Researcher: Two surfaces meet at this site. On the target, a strand with Val84, Ile85 and Gly86 offers nonpolar side chains and open backbone, and beside it runs a helix with acidic Glu93, Glu96 and Asp100 alongside Val97 and Gln101. How can one small binder serve both? The target is hypoxic response protein 1, from Archaea, perhaps only one domain of it.

Target sequence: MSGGLARLVKDVMTREVLAVSPSTSVYRTAILMAERGVGSCVILSDEKLVGIVTERDFVRRVLAKGLPPRRTRVEKIMTSPVTVIGENATLEEAIEVMADQNVKRLVVVGDSGVTGIISVSDLIKVMGKTEADLSRLPRIFLARETER

The binder is a nanobody, numbered straight along the chain shown rather than by an antibody scheme.

Starting binder sequence: EVQLLESGGGLVQPGGSLRLSCAASGRTSSVKEMGWFRQAPGKGREFVATITLTGGLTYYGDSVKGRFTISRDNSKNTAYLQMNSLRAEDTAVYYCAAGERYTYGTLMNGNADYWGQGTQVTVSS

Structure prediction before any mutation:
Amino acid sequence: MSGGLARLVKDVMTREVLAVSPSTSVYRTAILMAERGVGSCVILSDEKLVGIVTERDFVRRVLAKGLPPRRTRVEKIMTSPVTVIGENATLEEAIEVMADQNVKRLVVVGDSGVTGIISVSDLIKVMGKTEADLSRLPRIFLARETER
Amino acid sequence: EVQLLESGGGLVQPGGSLRLSCAASGRTSSVKEMGWFRQAPGKGREFVATITLTGGLTYYGDSVKGRFTISRDNSKNTAYLQMNSLRAEDTAVYYCAAGERYTYGTLMNGNADYWGQGTQVTVSS
């Protein structure tokens, strides 16, 4: 039980954030994601956050569409604009934003730009430690988890 | 439909402080981010500050960072802009803006779903 101590997004987020340029091929992006063991990658243009791609995007938008990975730029299949949350938000606030925006991941931002990524999986891992932690999740968030 | 009503503008001396309010009414459940822009005579619209209503993520324009603070009271559907250490160049009409999404750069770049009518802030001796 967390008692009166609220956990913050920065306490549970994935801090390793792979970033590529918009012109990077889907093929190269996939290689980098596999080498780093990450399921998502942000796209930065001149240090500005412009998009995000996930492993699911590669299946749905590249492989299923028959696009050539080596000649397809990640910007052509990325999700833009990107849903974000501040690193000092609470976990409950992150859940609310995910449910409201119907997304399973948020890019975390701080004073210096992108500082992490928080996912439903990160939240379940932390909140699944006890039954009491799970009971604090909004019913709408749990029902919406499968809709992305 | 959402309406935004600004208040708190006025005349203030250099170095002084002023607090602006923006109350949202109507379909306020759709409002996810609120902010302020300003327009001085003969100039284009300038980004001042934004805040997300869930999570409280804030952004500030370079010219106001450290002097202005944006905040919100979700129970009143209201955003506030506390303006400290005011300078003559802060003289402008200040517009409240609101957006329906938590997306990076959207409201900050002026892609607002709703705009207020504006309130005049004048900084002079």

Modeller: In the starting model, the binder's CDR3 lies along the strand: Tyr102 and Tyr104 pair backbone to backbone with target Val84 and Val82, and Thr103 sits on Pro81 and Val82. In CDR2, Thr54 meets the helix and Leu57 covers Gly86 and Val109. Lys32 in CDR1 forms a salt bridge with Asp100. All of this is computed, not measured: the structures are predictions, and each change in binding is read from how favorably a structure prediction model rates that variant's interface. Whether any of these designs really binds is unknown.

Researcher: Begin with Tyr102 to Leu in CDR3. The tyrosine packs against target Val97 and Gln101, and its backbone bonds to Val84 and Gln101. If this mutation were adopted, would it be worth keeping for binding purposes?

Modeller: No, predicted binding declines sharply, so the starting design remains the baseline. The model finds no docked arrangement it trusts, which leaves no new contacts to read. Leucine is nonpolar but lacks the tyrosine's aromatic ring and hydroxyl, and that loss may be the cause.

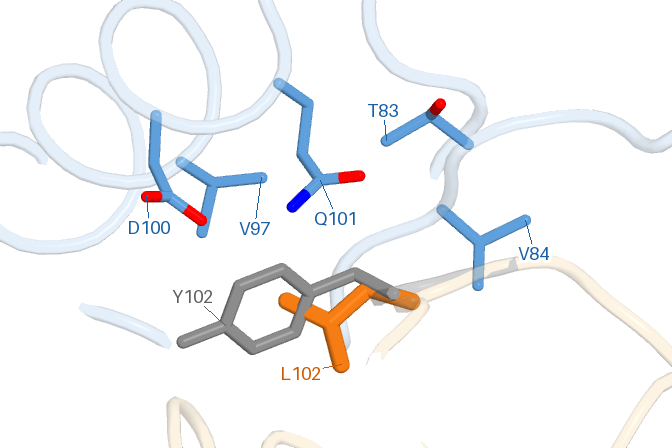
Tyr102 to Leu, with the old side chain in gray, the new one in orange and target residues including Val84, Val97 and Gln101 in blue. Only one of the repeated predictions is pictured each time, with dashes for its possible hydrogen bonds; the text follows the consensus of the predictions, so the two can differ.

Researcher: Next is Thr52 to Met in CDR2, where the threonine has no steady contact with the target. Is this variant likely to gain or lose affinity?

Modeller: Likely to gain affinity, by the prediction, and the mutation joins the baseline. Met52 now rests against target Val84. A longer, nonpolar side chain meeting a nonpolar valine plausibly accounts for the gain.

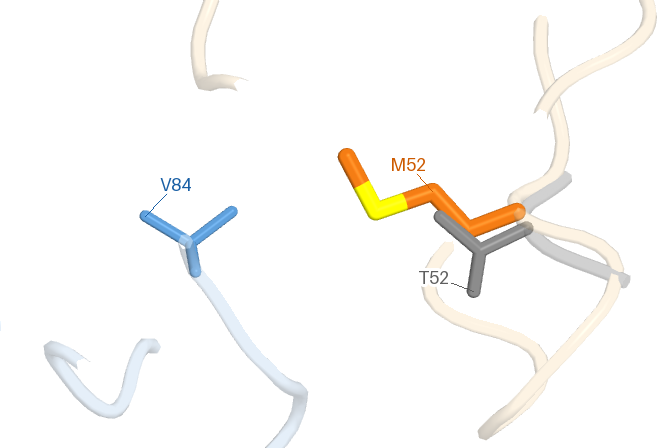
Thr52 to Met, shown beside target Val84.

Researcher: With Met52 in place, take Tyr102 to Leu again. The tyrosine makes the same contacts as before, with target Val84, Val97 and Gln101. Keep or toss, binding-wise?

Modeller: Toss; predicted binding is again far worse, and the baseline stands. This time there is a pose to read. Leu102 keeps its backbone hydrogen bond to Gln101 but loses the backbone pairing with Val84 and the packing on Val97 and Gln101. Elsewhere, Thr103 gains contact with target Thr83, while Thr54 loses Val97, Gly55 loses a backbone bond to Glu93 and Leu57 loses Gly86. Leucine seems a poor stand-in for the aromatic side chain here.

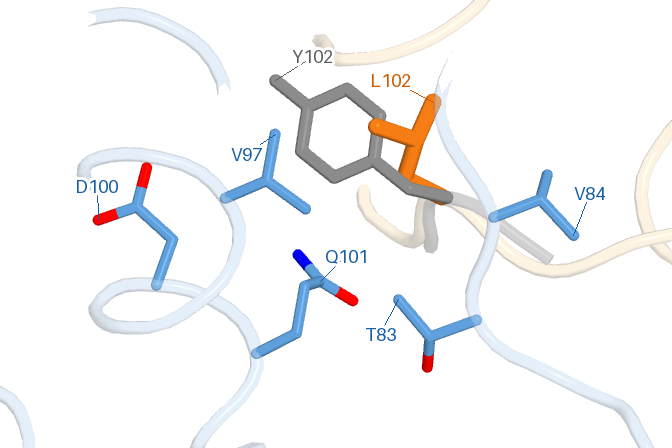
Tyr102 to Leu on the Met52 background, with target Val84, Val97 and Gln101 among the residues drawn.

Researcher: Now Thr103 to Asp, one position along CDR3. The threonine packs on target Pro81 and Val82. Would I be ordering a better or worse binder than the baseline?

Modeller: Neither; it is predicted to bind about the same, so the baseline keeps its threonine. Asp103 still touches Pro81 but no longer Val82. The two side chains are similar in size, which may be why the swap is tolerated.

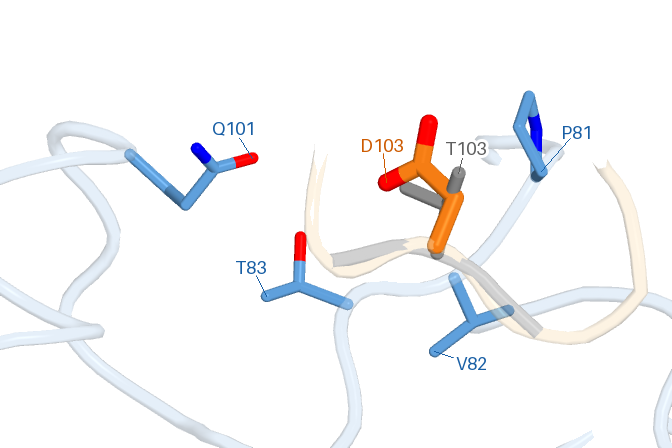
Thr103 to Asp, near target Pro81 and Val82.

Researcher: Further along CDR3, Thr106 to Asp. The threonine only grazes target Pro81. How does this mutation affect the binder compared with the baseline?

Modeller: It probably underperforms the baseline, which is unchanged. Asp106 has no steady contact with the target, and Tyr102 loses its backbone hydrogen bond to Gln101. A charged group may suit the neighborhood of nonpolar Pro81 less well, though the lost contact at position 106 was slight to begin with.

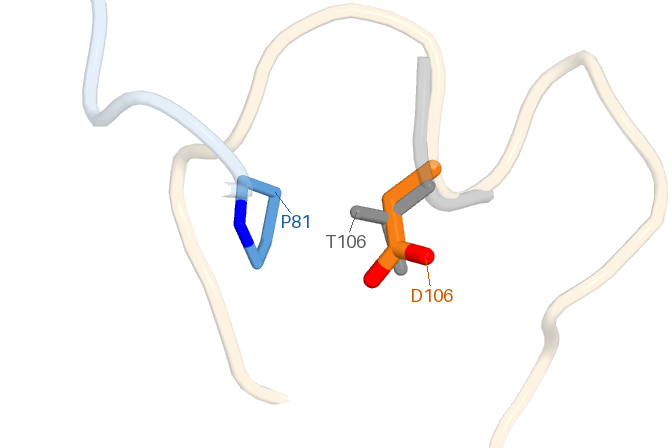
Thr106 to Asp, beside target Pro81.

Researcher: Then Tyr104 to Met, also in CDR3. The tyrosine packs on target Leu49 and Val84 and pairs through its backbone with Val82. Where does this variant stand relative to the baseline?

Modeller: Far behind it, according to the prediction, and the tyrosine stays. The model can't place this variant on the target with any confidence, so its contacts are unknown. Methionine is nonpolar but not aromatic, and the missing ring is a reasonable suspect.

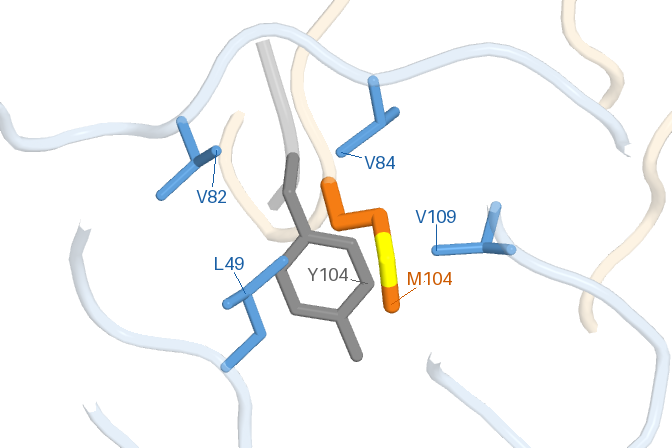
Tyr104 to Met, with target Leu49, Val82 and Val84 among the residues drawn.

Researcher: Back in CDR2, consider Gly55 to Asp. The glycine's backbone hydrogen-bonds to target Glu93. Would the mutation be worth keeping?

Modeller: No, a large drop in binding is predicted, and Gly55 remains in the baseline. No reliable docked pose emerges. Aspartate puts a negative charge close to the negative Glu93, so repulsion may contribute, as may the mere presence of a side chain.

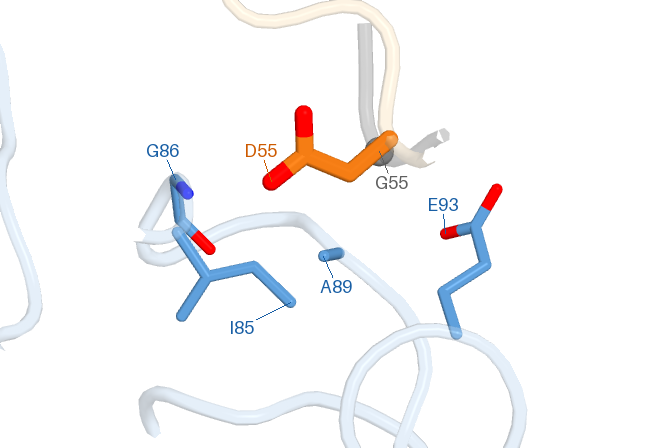
Gly55 to Asp, laid onto the earlier design's pose, near target Gly86 and Glu93.

Researcher: Thr103 again, this time to Phe. The threonine still packs on target Pro81 and Val82. Is affinity likely to rise or fall?

Modeller: Likely to fall, and by a lot in the model's estimate; the baseline holds. The predicted docking is too uncertain to yield contacts. Since the similarly sized aspartate is tolerated here, the bulk of phenylalanine may be the problem.

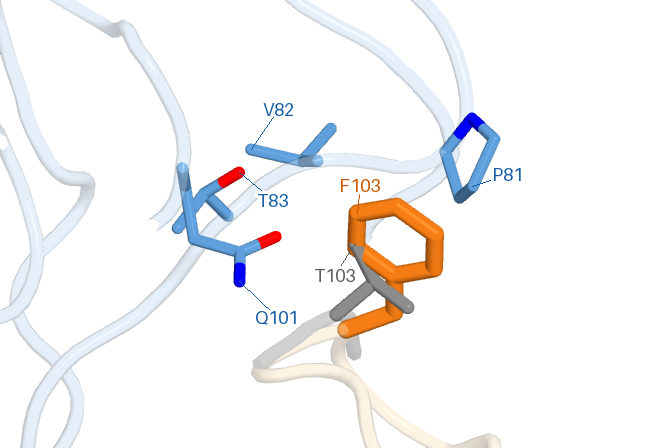
Thr103 to Phe, near target Pro81 and Val82.

Researcher: And Gly55 to Tyr, replacing the glycine whose backbone bonds to target Glu93? Keep or toss?

Modeller: Toss; binding is predicted to be far worse, and the baseline doesn't move. Once more the model commits to no pose. Tyrosine carries no charge, so repulsion can't explain this one; a large side chain where glycine has none is the likelier trouble.

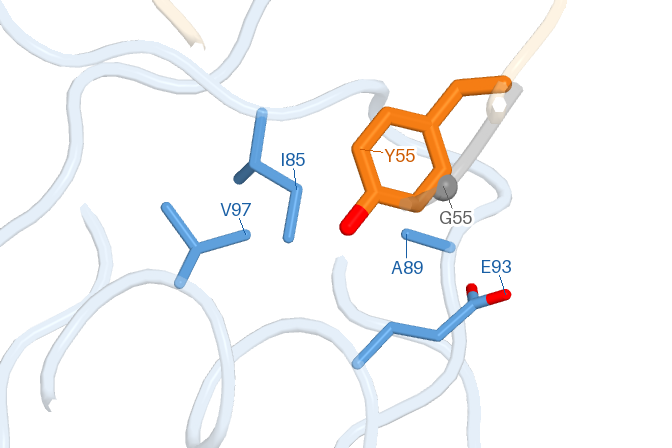
Gly55 to Tyr, with target Ile85, Ala89, Glu93 and Val97 drawn.

Researcher: Next door, Thr54 to Arg. The threonine packs on target Glu93, Glu96 and Val97 and hydrogen-bonds to Glu96. Does this variant bind better or worse than the baseline?

Modeller: Better, by the prediction, and Arg54 is carried forward. It packs on Glu96 and forms a salt bridge with it. Gly55 also gains a backbone pairing with target Gly86, and Leu57 reaches Val84 and Ile85. The plain reading is opposite charges attracting: a positive side chain facing an acidic helix.

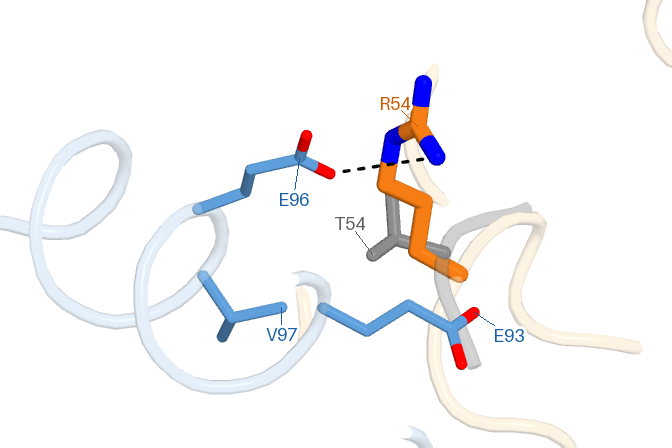
Thr54 to Arg, facing target Glu93, Glu96 and Val97.

Researcher: On that new baseline, what about Tyr102 to Met? The tyrosine holds its packing on target Val97 and Gln101 and its backbone bonds to Val84 and Gln101. How would you evaluate it?

Modeller: It probably underperforms the baseline by a wide margin, so Tyr102 stays. Met102 keeps the backbone pairing with Val84 and the packing on Val97, but both contacts with Gln101 go. Arg54 picks up Val97, while Gly55 loses its pairing with Gly86 and Leu57 lets go of Val84 and Ile85. As with leucine, a nonpolar chain without a ring doesn't appear to replace tyrosine.

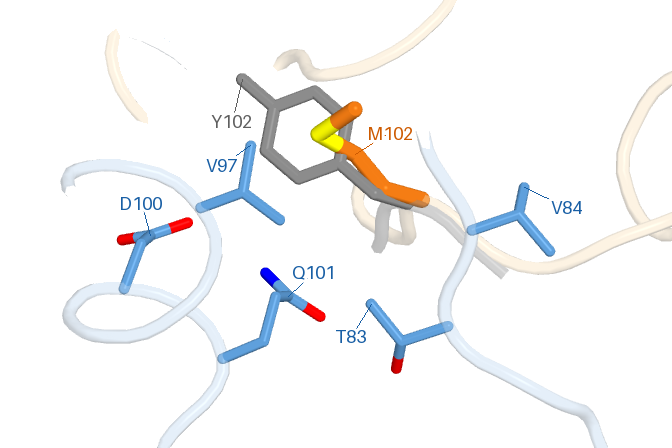
Tyr102 to Met, with target Val84, Val97 and Gln101 among the residues drawn.

Researcher: Tyr59 to Phe, at the far end of CDR2, removes only a hydroxyl. The tyrosine makes faint contact with target Val84 and Val109. Where does the variant stand?

Modeller: Ahead of the baseline, the model predicts, and Phe59 becomes part of it. Yet Phe59 makes no steady contact with the target, so the contacts don't explain the gain. Shedding a polar group near two valines may help, but that is a tentative guess.

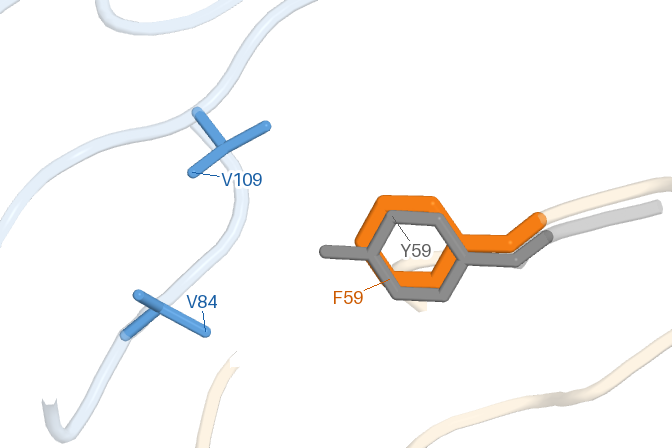
Tyr59 to Phe, near target Val84 and Val109.

Researcher: Arg54 now packs on target Glu96 and Val97 and holds the salt bridge with Glu96. If Arg54 to Lys were adopted, would it be worth keeping?

Modeller: Not especially; predicted binding barely changes, and the baseline retains arginine. Lys54 reproduces the same packing and the same salt bridge. Positive charge seems to matter more here than which residue carries it.

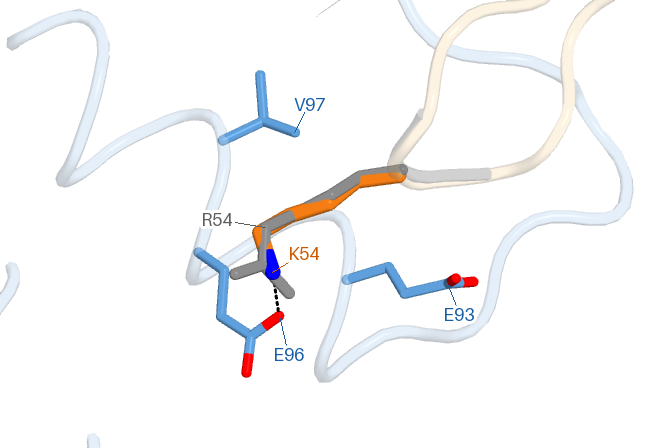
Arg54 to Lys, facing target Glu93, Glu96 and Val97.

Researcher: Arg101 to Leu, in CDR3. The arginine just brushes target Gln101. Likely to gain or lose affinity?

Modeller: Likely to lose affinity, the prediction says, so Arg101 stays. Leu101 brushes Gln101 in the same way, so the contacts don't account for the decline. The mutation does remove a positive charge, but nothing in the model shows that charge at work.

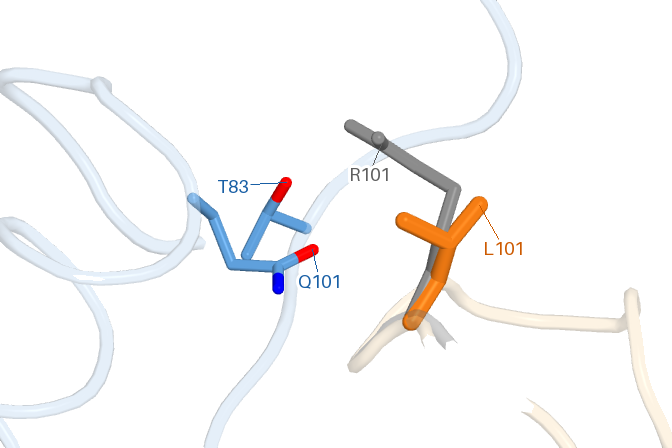
Arg101 to Leu, near target Thr83 and Gln101.

Researcher: Tyr104 to Trp keeps an aromatic side chain over target Leu49 and Val84, where the tyrosine also pairs through its backbone with Val82. Keep or toss?

Modeller: Toss; predicted binding worsens, though less severely than with methionine, and the baseline is unchanged. Trp104 preserves every one of those contacts and adds Lys48. The contact list therefore offers no explanation; the larger side chain may simply fit less comfortably.

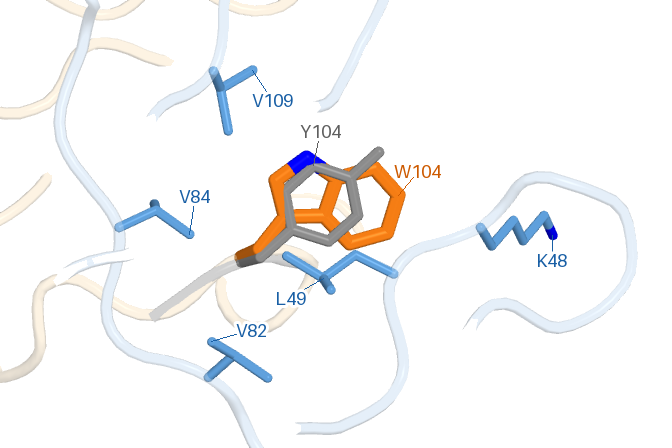
Tyr104 to Trp, with target Lys48, Leu49, Val82 and Val84 among the residues drawn.

Researcher: Phe59 to Trp enlarges the ring at a position with no steady target contact. Would this variant bind better or worse than the baseline?

Modeller: Neither; the prediction puts it about level, and phenylalanine stays. Trp59 only skims target Val84. With so little contact either way, a small effect is unsurprising.

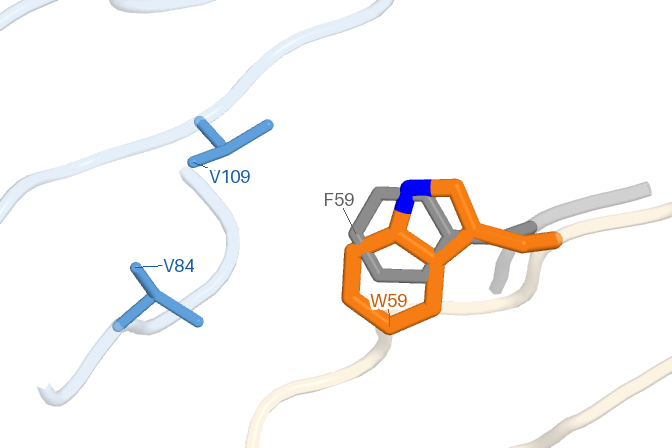
Phe59 to Trp, near target Val84 and Val109.

Researcher: Gly55 to His, then. The glycine's backbone is bonded to target Glu93. How does this mutation compare with the baseline?

Modeller: It probably underperforms the baseline badly, and Gly55 is retained. His55 does find partners: it packs on target Ile85 and Ala89, its side chain hydrogen-bonds to the backbone of Gly86, and Phe59 gains Val109. But the backbone bond to Glu93 is gone. The new contacts evidently don't compensate, which fits the idea that any side chain is unwelcome here.

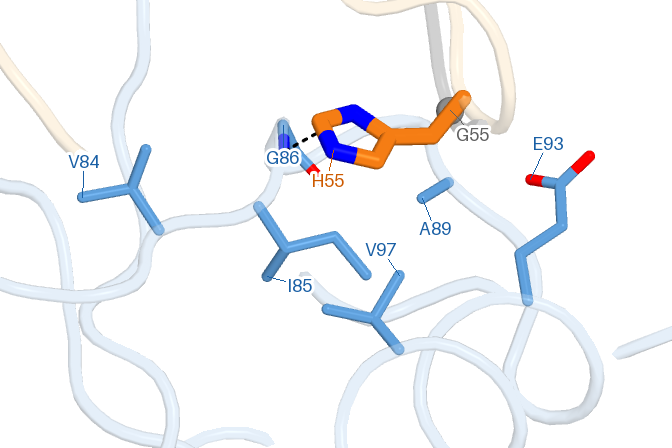
Gly55 to His, with target Ile85, Gly86, Ala89 and Glu93 among the residues drawn.

Researcher: Arg54 to Asp reverses the charge at the residue that packs on target Glu96 and Val97 and bridges to Glu96. Where does it stand?

Modeller: Far behind the baseline in predicted binding, so Arg54 remains. The model gives no dependable pose. Negative facing negative is the likely reason, consistent with lysine holding level at this position.

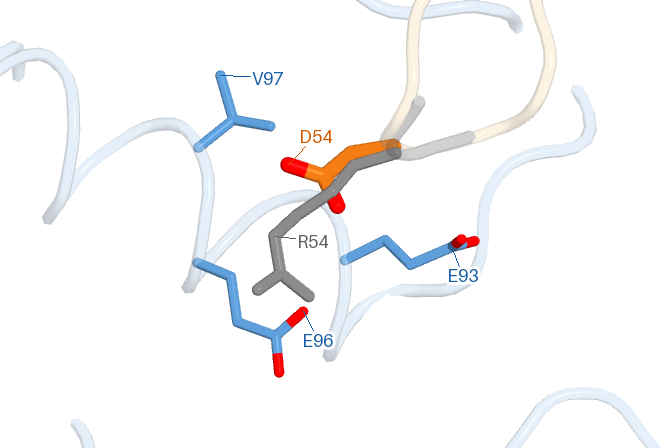
Arg54 to Asp, laid onto the earlier design's pose, facing target Glu93, Glu96 and Val97.

Researcher: Which design stands at the end?

Modeller: The baseline carrying Thr52 to Met, Thr54 to Arg and Tyr59 to Phe. It is predicted to bind far better than the starting design, with a confidently modelled interface.

Final binder sequence: EVQLLESGGGLVQPGGSLRLSCAASGRTSSVKEMGWFRQAPGKGREFVATIMLRGGLTFYGDSVKGRFTISRDNSKNTAYLQMNSLRAEDTAVYYCAAGERYTYGTLMNGNADYWGQGTQVTVSS

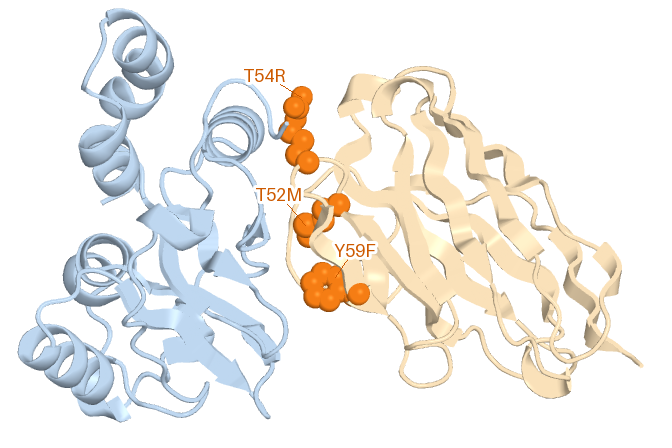
The whole final complex, with the target in pale blue, the binder in pale orange and the side chains that differ from the start as orange spheres.

Researcher: So what does this target want from a binder?

Modeller: The predictions favor a positive side chain at binder position 54, facing target Glu96: arginine and lysine rank level, threonine lower and aspartate far lower. They favor glycine at 55, since aspartate, tyrosine and histidine all fare much worse. At 52, methionine against Val84 beats threonine.

In CDR3, they favor tyrosine at 102, by Val97 and Gln101, and at 104, over Leu49 and Val84. Leucine and methionine fail at the first; methionine fails badly at the second, and tryptophan falls short. Position 103, by Pro81 and Val82, accepts threonine or aspartate but not bulky phenylalanine.

Some lessons are less certain. Phenylalanine or tryptophan at 59 is preferred to tyrosine, and arginine at 101 to leucine, without contacts that show why. Aspartate at 106 is best avoided. Lys32, bridging to Asp100, and Leu57, on Gly86 and Val109, belong to the final interface, but no mutation tests either. In short, the model favors positive charge toward the helix, tyrosines along the strand, and no added bulk at 55 or 103.